The target is a DUF1508 domain-containing protein from Actinomycetota, possibly a single domain of it: MAERPTPMFQVYRLAGTSGMWWRVVSPNGRALGRSASELPDAAAVHAHLDRVIAEREQLEPTVRVTPSHRWRWQLALDGEIVVHGSAEQDRRVRCDAAWRAFVQIAGQAQVDPVVHVFHRGYAPSSLAPTSR

The starting binder is a nanobody (VHH) of 124 residues: QVQLVESGGGLVQPGGSLRLSCAASGFEFEYYAMAWFRQAPGKEREGVSWLGRFEGRATYVDSVKDRFTISRHNANNTVYLQMNMLKPEDTAIYYCAASKIIAAKLSPGNYAYWGQGTQVTVSS

Modelled complex:
């Protein structure tokens, strides 16, 4: 049954890989943030997500400019980077607003019970770290 | 079909103890935050205690702190509320609730599933 659009945590894998990730999507389906690293299985993903959400008021932001002069954010907990912004922003002020929005939305989001599978050819950089 | 069924309520004298149980079915229990709420006659429903998914953190309203303990047994799909040092002001219908929201805490609007309630009466 279709539900009203709500913010959701999604657990996902990239096709051809064994690891798993989580991300939060806004009510309109836009990706806001994701786990900073790949996790070995569903239990690890949910434990990571629960820790991030439980301690979300303790998350420490880092906002930095990329070589292409765009802005990205990440959040750390106890010195460990745990969340990565899903999209780069064109200005610092929008990047600051984006991580604050992630923290606020994360407190309201429900967990999607479906594990999503994305194909690399269709998967934008918002789903995984960019390789060098 | 989701169901939450509370039990363990009853009449107890001040200073006594009760243990409430809530048996859950129809969903993957360990993936849900669980909470106890209560409603005294003529009052609004208030949060009592909240327990995160899996073996998550417990939170309590100040008035029950150090007297009540929330716990869950995921293998049996059951959440418990151990109530010690009961006072007349603890008299209420106690409701079990479940939520998909990870940080549901003690906001009743965050809970999609509710039990029918069990009466706790603390009287001499």

Residues are numbered sequentially along each chain, not by an antibody scheme. The site on the target includes a helical face made of His46, Leu49, Asp50, Ile53 and Arg56. Beside it lie the helical residues Ala106 to Gln108, the loop from Ala109 to Pro113, and a strand bearing Met8 and Phe9. The surface thus mixes hydrophobic side chains, charges and backbone groups. Every structure and every effect described here is computed, by comparing modelled interfaces, and none is measured.

In the starting complex, the binder's Tyr31 (CDR1) and Phe54 (CDR2) both rest against the target's His46. Arg53, also in CDR2, hydrogen-bonds to that histidine and forms a salt bridge with the target's Asp50. From CDR3, Lys100 pairs with the target's Glu3 and lies against its Gln110, while Ile102 sits among the target's Phe9, Leu49, Asp50, Ile53 and Val111. The binder's Lys105 is close to a like charge, the target's Arg56.

Each step edits the binder and compares the result with the parent, meaning the best design so far.

We begin with Asn110Lys in CDR3, which is predicted to be tolerated. The asparagine has no lasting contact with the target, and the longer lysine only grazes the target's Gly107. The binder's Ala103 also settles against that glycine. These small additions bring no clear advantage, so the parent stays as it is.

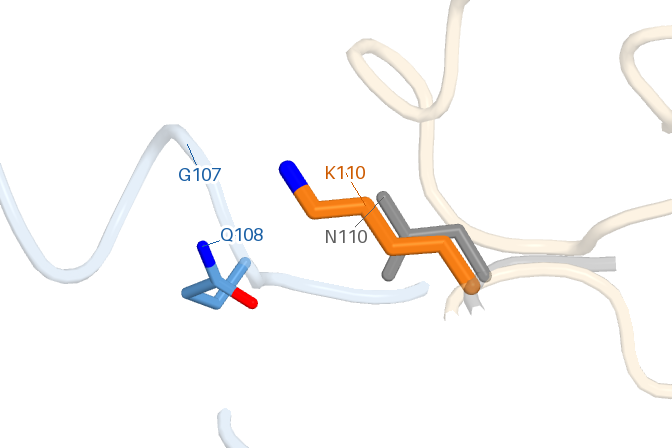
Asn110Lys near the target's Gly107 and Gln108, with the old side chain in gray, the new one in orange and target residues in blue. The close-ups each come from a single predicted structure, whose polar contacts are dashed; the discussion ignores those that don't recur across predictions.

Next comes Ile102Met, also in CDR3, and it performs on a par with the parent in silico. Methionine is hydrophobic like isoleucine, but unbranched and more flexible. It keeps the contacts with the target's Phe9, Leu49 and Ile53 and gives up those with Asp50 and Val111. Meanwhile, main-chain hydrogen bonds form from Met102 to the target's Ala109 and from Ala103 to the target's Gly107, against which Ala103 also packs. Gains and losses seem to cancel, and the edit is not kept.

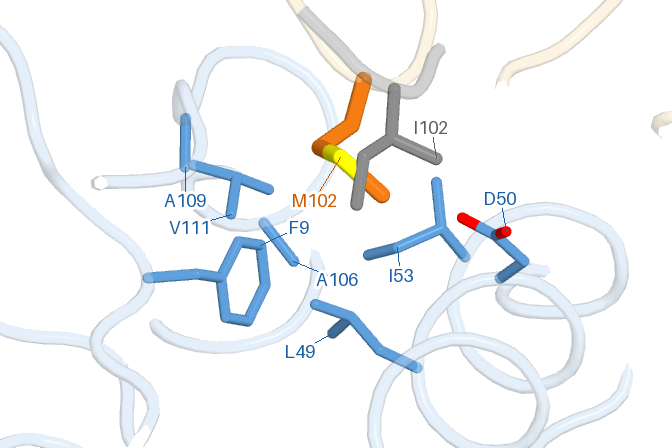
Ile102Met among the target's Phe9, Leu49, Asp50, Ile53 and Val111.

Tyr31Phe, in CDR1, is predicted to be neutral. The edit removes only a hydroxyl group, and the remaining ring lies against the target's His46 as before. This suggests that the hydroxyl contributes little here. The starting design remains the parent.

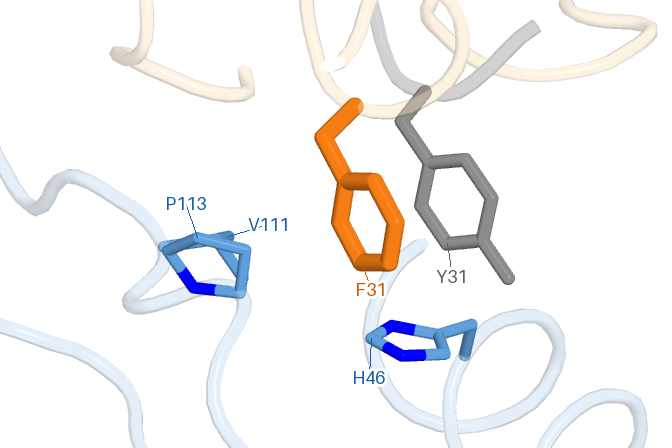
Tyr31Phe with the target's His46, Val111 and Pro113.

The combination Tyr31Gly/Lys100Arg/Ala103Pro is predicted to be severely damaging. The variant has no reliable placement on the target, so we can reason only from the old contacts. Glycine removes the ring that meets the target's His46. Arginine keeps the charge that pairs with the target's Glu3 but changes its shape. Proline constrains the CDR3 backbone and removes an amide hydrogen at a position that skims the target's Ile53, Arg56 and Gly107. This step cannot separate the three effects, and the variant is dropped.

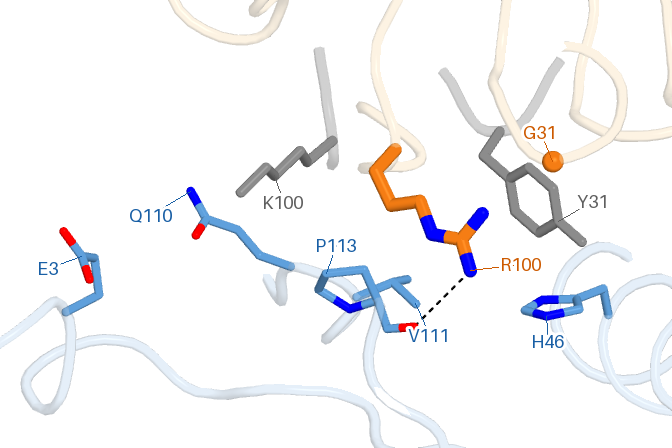
Lys100Arg and Tyr31Gly with the target's Glu3, His46, Gln110, Val111 and Pro113.

With Arg53Asp in CDR2, the prediction is a strongly destabilized complex. The parent's arginine hydrogen-bonds to the target's His46 and pairs with its Asp50. Aspartate is much shorter and would bring a negative charge toward another negative charge. No dependable binding mode emerges, but lost bonds and charge repulsion are a reasonable explanation. Arginine stays.

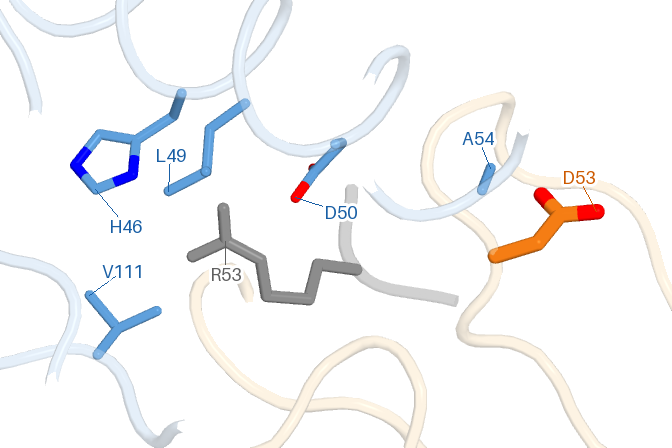
Arg53Asp laid onto the parent's pose, near the target's His46, Leu49 and Asp50.

Tyr31Arg/Ile101Lys/Ile102Asn underperforms by a wide margin in silico, and its position on the target is uncertain. In the parent, Tyr31 meets the target's His46, Ile101 brushes the target's stretch from Gly107 to Gln110, and Ile102 occupies the largely hydrophobic patch. All three become charged or polar. Burying an asparagine among nonpolar side chains is generally costly, although the other edits may matter as much. None is carried forward.

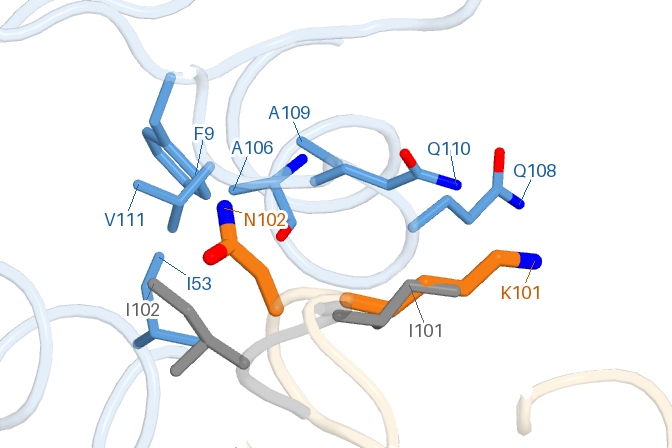
Ile102Asn and Ile101Lys laid onto the parent's pose, with the target's Phe9, Ile53 and Gln108 to Val111.

The next step, Arg53Ser/Arg57Ser/Ala103Gly, is predicted to destabilize the complex. Serine at binder position 53 has neither the reach nor the charge to reproduce arginine's bonds to the target's His46 and Asp50. Arg57, in CDR2, has no persistent target contact to lose, and glycine at 103 makes CDR3 more flexible. Losing Arg53 is a plausible cause, but the edits come together and the variant gives no trustworthy geometry to inspect. The parent is retained.

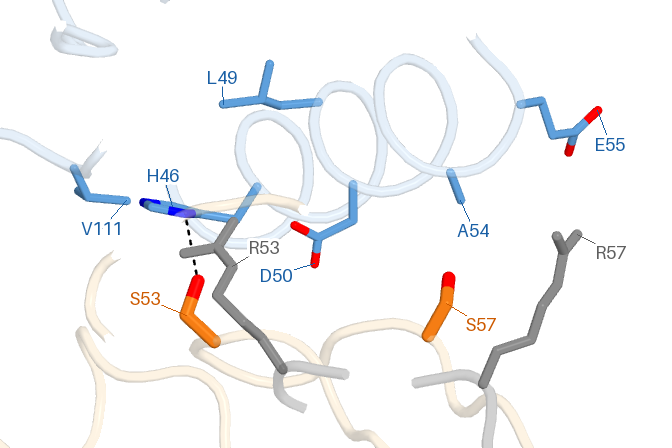
Arg53Ser and Arg57Ser with target residues including His46, Leu49, Asp50 and Glu55.

Tyr31Phe/Phe54Asp/Arg57Lys is predicted to be damaging. Again the binder finds no well-defined placement. Tyr31Phe is neutral alone, and Arg57Lys conserves charge at a position without regular target contact. Suspicion therefore falls on Phe54Asp, which swaps a ring lying on the target's His46 for a small acid, though this step does not isolate it. The set is discarded.

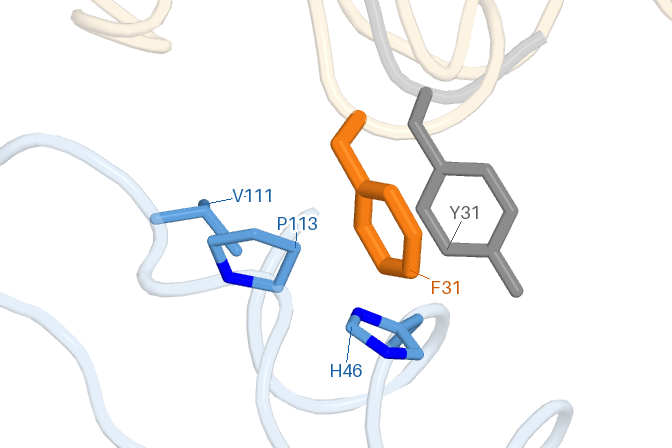
Tyr31Phe beside the target's His46, Val111 and Pro113.

Phe54Leu on its own underperforms the parent in silico. Leucine preserves hydrophobic character but lacks the flat face that phenylalanine presents to the target's His46. The modelled arrangement is too uncertain to show what leucine does instead. We can infer that hydrophobicity alone is not enough here, and that the size or shape of the ring matters. Phe54 is kept.

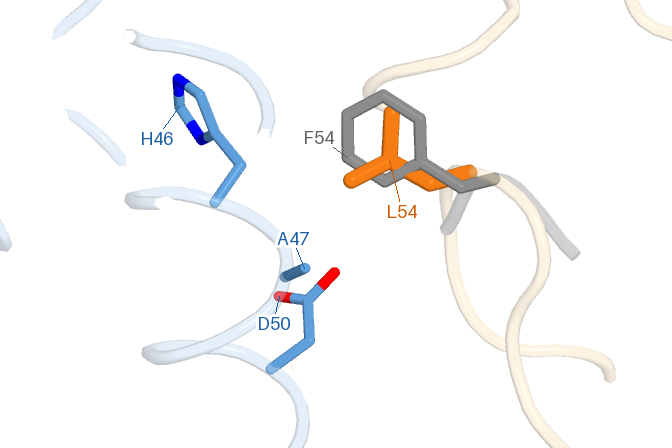
Phe54Leu with the target's His46, Ala47 and Asp50.

Now consider Tyr31Phe/Ile102Met/Asn110Lys, which is predicted to stabilize the complex greatly. The ring at binder position 31 changes partner from the target's His46 to its Pro113, and aromatic rings often stack well on proline. Met102 packs only against the target's Ile53, a narrower contact than isoleucine makes. Lys110 donates a hydrogen bond to the backbone of the target's Gly107.

Unedited residues adjust too. The binder's Arg53 now packs against the target's His46 and Asp50, Ala103 rests on the target's Gly107, and Lys105 is no longer close to the target's Arg56. Each edit is neutral alone, so the gain belongs to the combination, perhaps because it lets the binder seat itself differently. This variant becomes the parent.

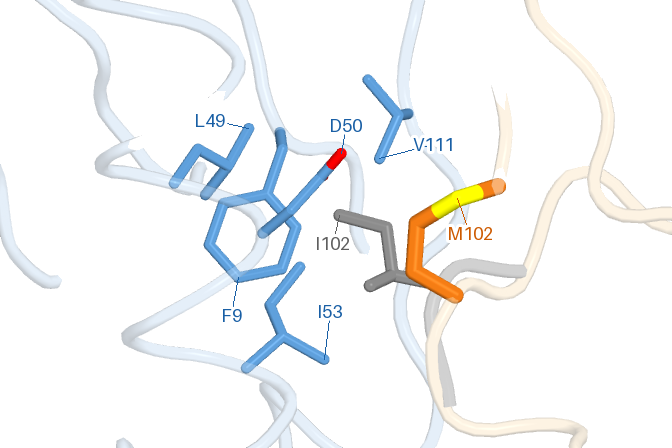
Ile102Met with the target's Phe9, Leu49, Asp50, Ile53 and Val111.

On this parent, Phe31Ile is predicted to be highly damaging. Phenylalanine lies on the target's Pro113, whereas the isoleucine variant cannot be placed with any certainty. A shorter, branched side chain probably cannot cover the proline as a ring does. As at binder position 54, an aliphatic residue appears to be a poor substitute for an aromatic one, and Phe31 stays.

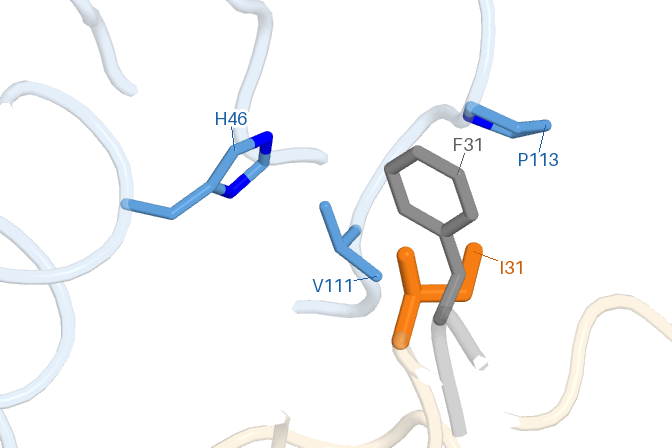
Phe31Ile with the target's His46, Val111 and Pro113.

Lys100Arg, in CDR3, is predicted to be advantageous. In the current parent, the lysine lies along the target's Gln110 and makes a main-chain hydrogen bond with the target's Val111. Arginine preserves both interactions and adds a hydrogen bond to Gln110. Its guanidinium group reaches farther and offers more donors, which likely accounts for the gain. This edit also appears in the earlier damaging set with Tyr31Gly and Ala103Pro, a reminder that a group's result need not apply to each member. Arg100 is carried forward.

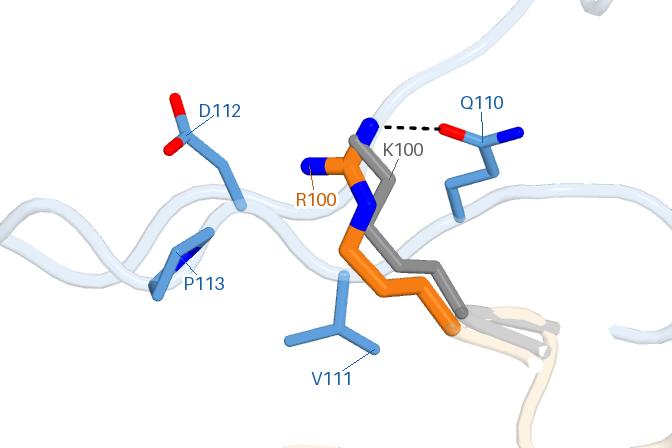
Lys100Arg beside the target's loop from Gln110 to Pro113.

For Phe31Tyr/Arg53Ser/Arg100Asn, the computed outcome is a large destabilization. Tyrosine returns a hydroxyl to the ring that meets the target's Pro113. Serine removes the salt bridge to the target's Asp50 and the long side chain that engages its His46. Asparagine can form hydrogen bonds but may be too short to replace arginine along the target's Gln110. With no credible docked structure and several contacts altered at once, the loss cannot be apportioned. The parent is unchanged.

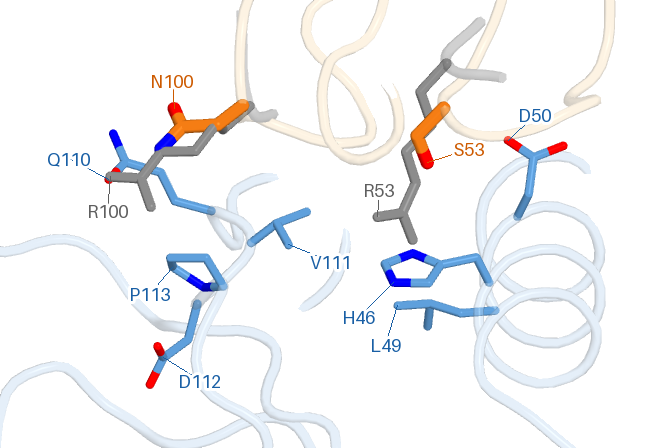
Arg100Asn and Arg53Ser with the target's His46, Asp50 and Gln110 to Pro113.

Arg100Phe falls far below the parent in silico. The ring still packs against the target's Gln110, but the hydrogen bond to that residue disappears, as does the main-chain bond to the target's Val111. The binder's Ile101 also loses its contact with Gln110. New contacts do form: the binder's Glu28 touches the target's Pro113, and its Tyr32 packs on Val111 and hydrogen-bonds to that residue's backbone. They evidently do not compensate, which suggests that position 100 needs polar bonding as well as bulk. Arginine remains.

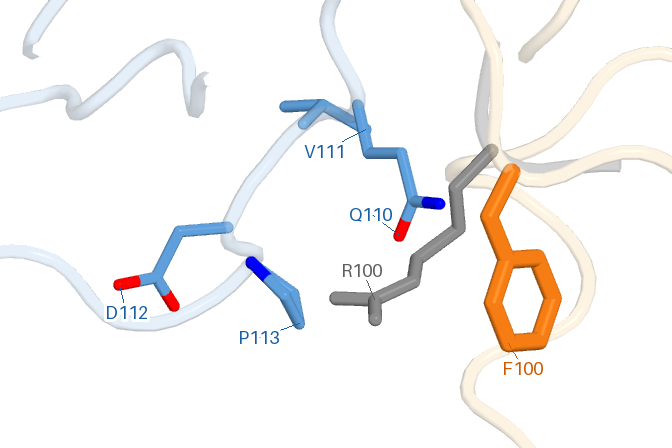
Arg100Phe alongside the target's Gln110, Val111, Asp112 and Pro113.

Phe31Gly/Phe54Asn/Lys110Asn is predicted to destabilize the complex severely. It removes the rings that meet the target's Pro113 and His46, along with the lysine that bonds to the target's Gly107 backbone. No convincing binding mode remains. The result agrees with the single edits that replace either ring, but it tells us nothing separate about Lys110. These edits are left behind.

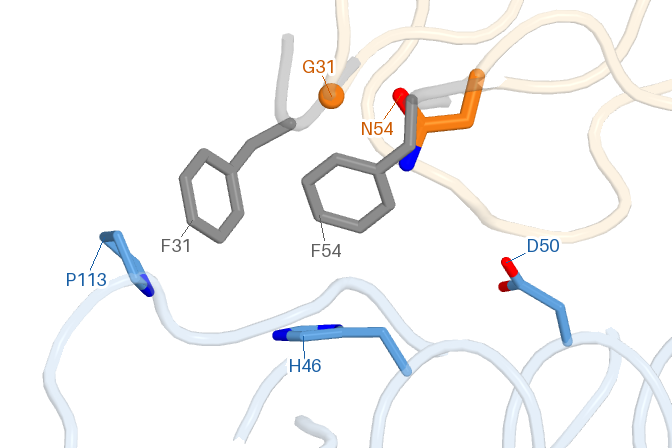
Phe54Asn and Phe31Gly with the target's His46, Asp50 and Pro113.

Ser99Thr, in CDR3, outperforms the parent in silico. Neither serine nor threonine maintains a contact with the target, so direct contacts do not explain the result. The neighboring Arg100, however, gains a further hydrogen bond to the backbone of the target's Val111. Threonine's branched side chain may steady the loop in a shape that favors this bond. The edit is kept.

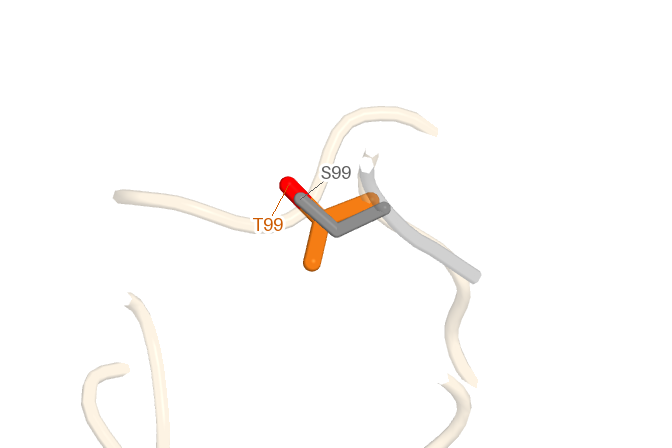
Ser99Thr, with no target residue close enough to be drawn.

The best design overall is therefore Tyr31Phe/Ser99Thr/Lys100Arg/Ile102Met/Asn110Lys. It is predicted to be far better than the start, although its modelled interface carries only moderate confidence.

Its sequence is: QVQLVESGGGLVQPGGSLRLSCAASGFEFEFYAMAWFRQAPGKEREGVSWLGRFEGRATYVDSVKDRFTISRHNANNTVYLQMNMLKPEDTAIYYCAATRIMAAKLSPGKYAYWGQGTQVTVSS

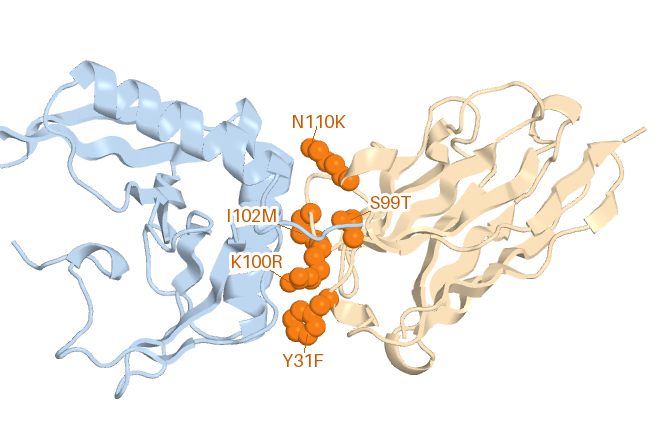
The whole final complex, with the target in pale blue, the binder in pale orange and side chains that differ from the start as orange spheres.

What does this target want from a binder? On its helical face, the predictions favor a long, positive side chain at binder position 53, where arginine pairs with the target's Asp50, bonds to His46 and also packs on Val111. They favor aromatic rings at binder positions 54 and 31, against the target's His46 and Pro113 respectively. Along the target's loop they favor arginine at binder position 100, bonding to Gln110 and the Val111 backbone, with threonine before it at 99.

The rest of the modelled interface comes from CDR3: nonpolar Ile101 on the target's Gln108 and Gln110, Met102 on its Ile53, and small Ala103 on its Gly107, whose backbone accepts a hydrogen bond from the binder's Lys110. Phe31, Met102 and Lys110 are favored as a set, with no computed benefit singly, while Ile101 and Ala103 are never varied alone.

The predictions argue against an acid at binder position 53, an aliphatic replacement for either ring, and a nonpolar ring at 100. They also disfavor combinations that shrink several contacting side chains or make the hydrophobic part of CDR3 polar.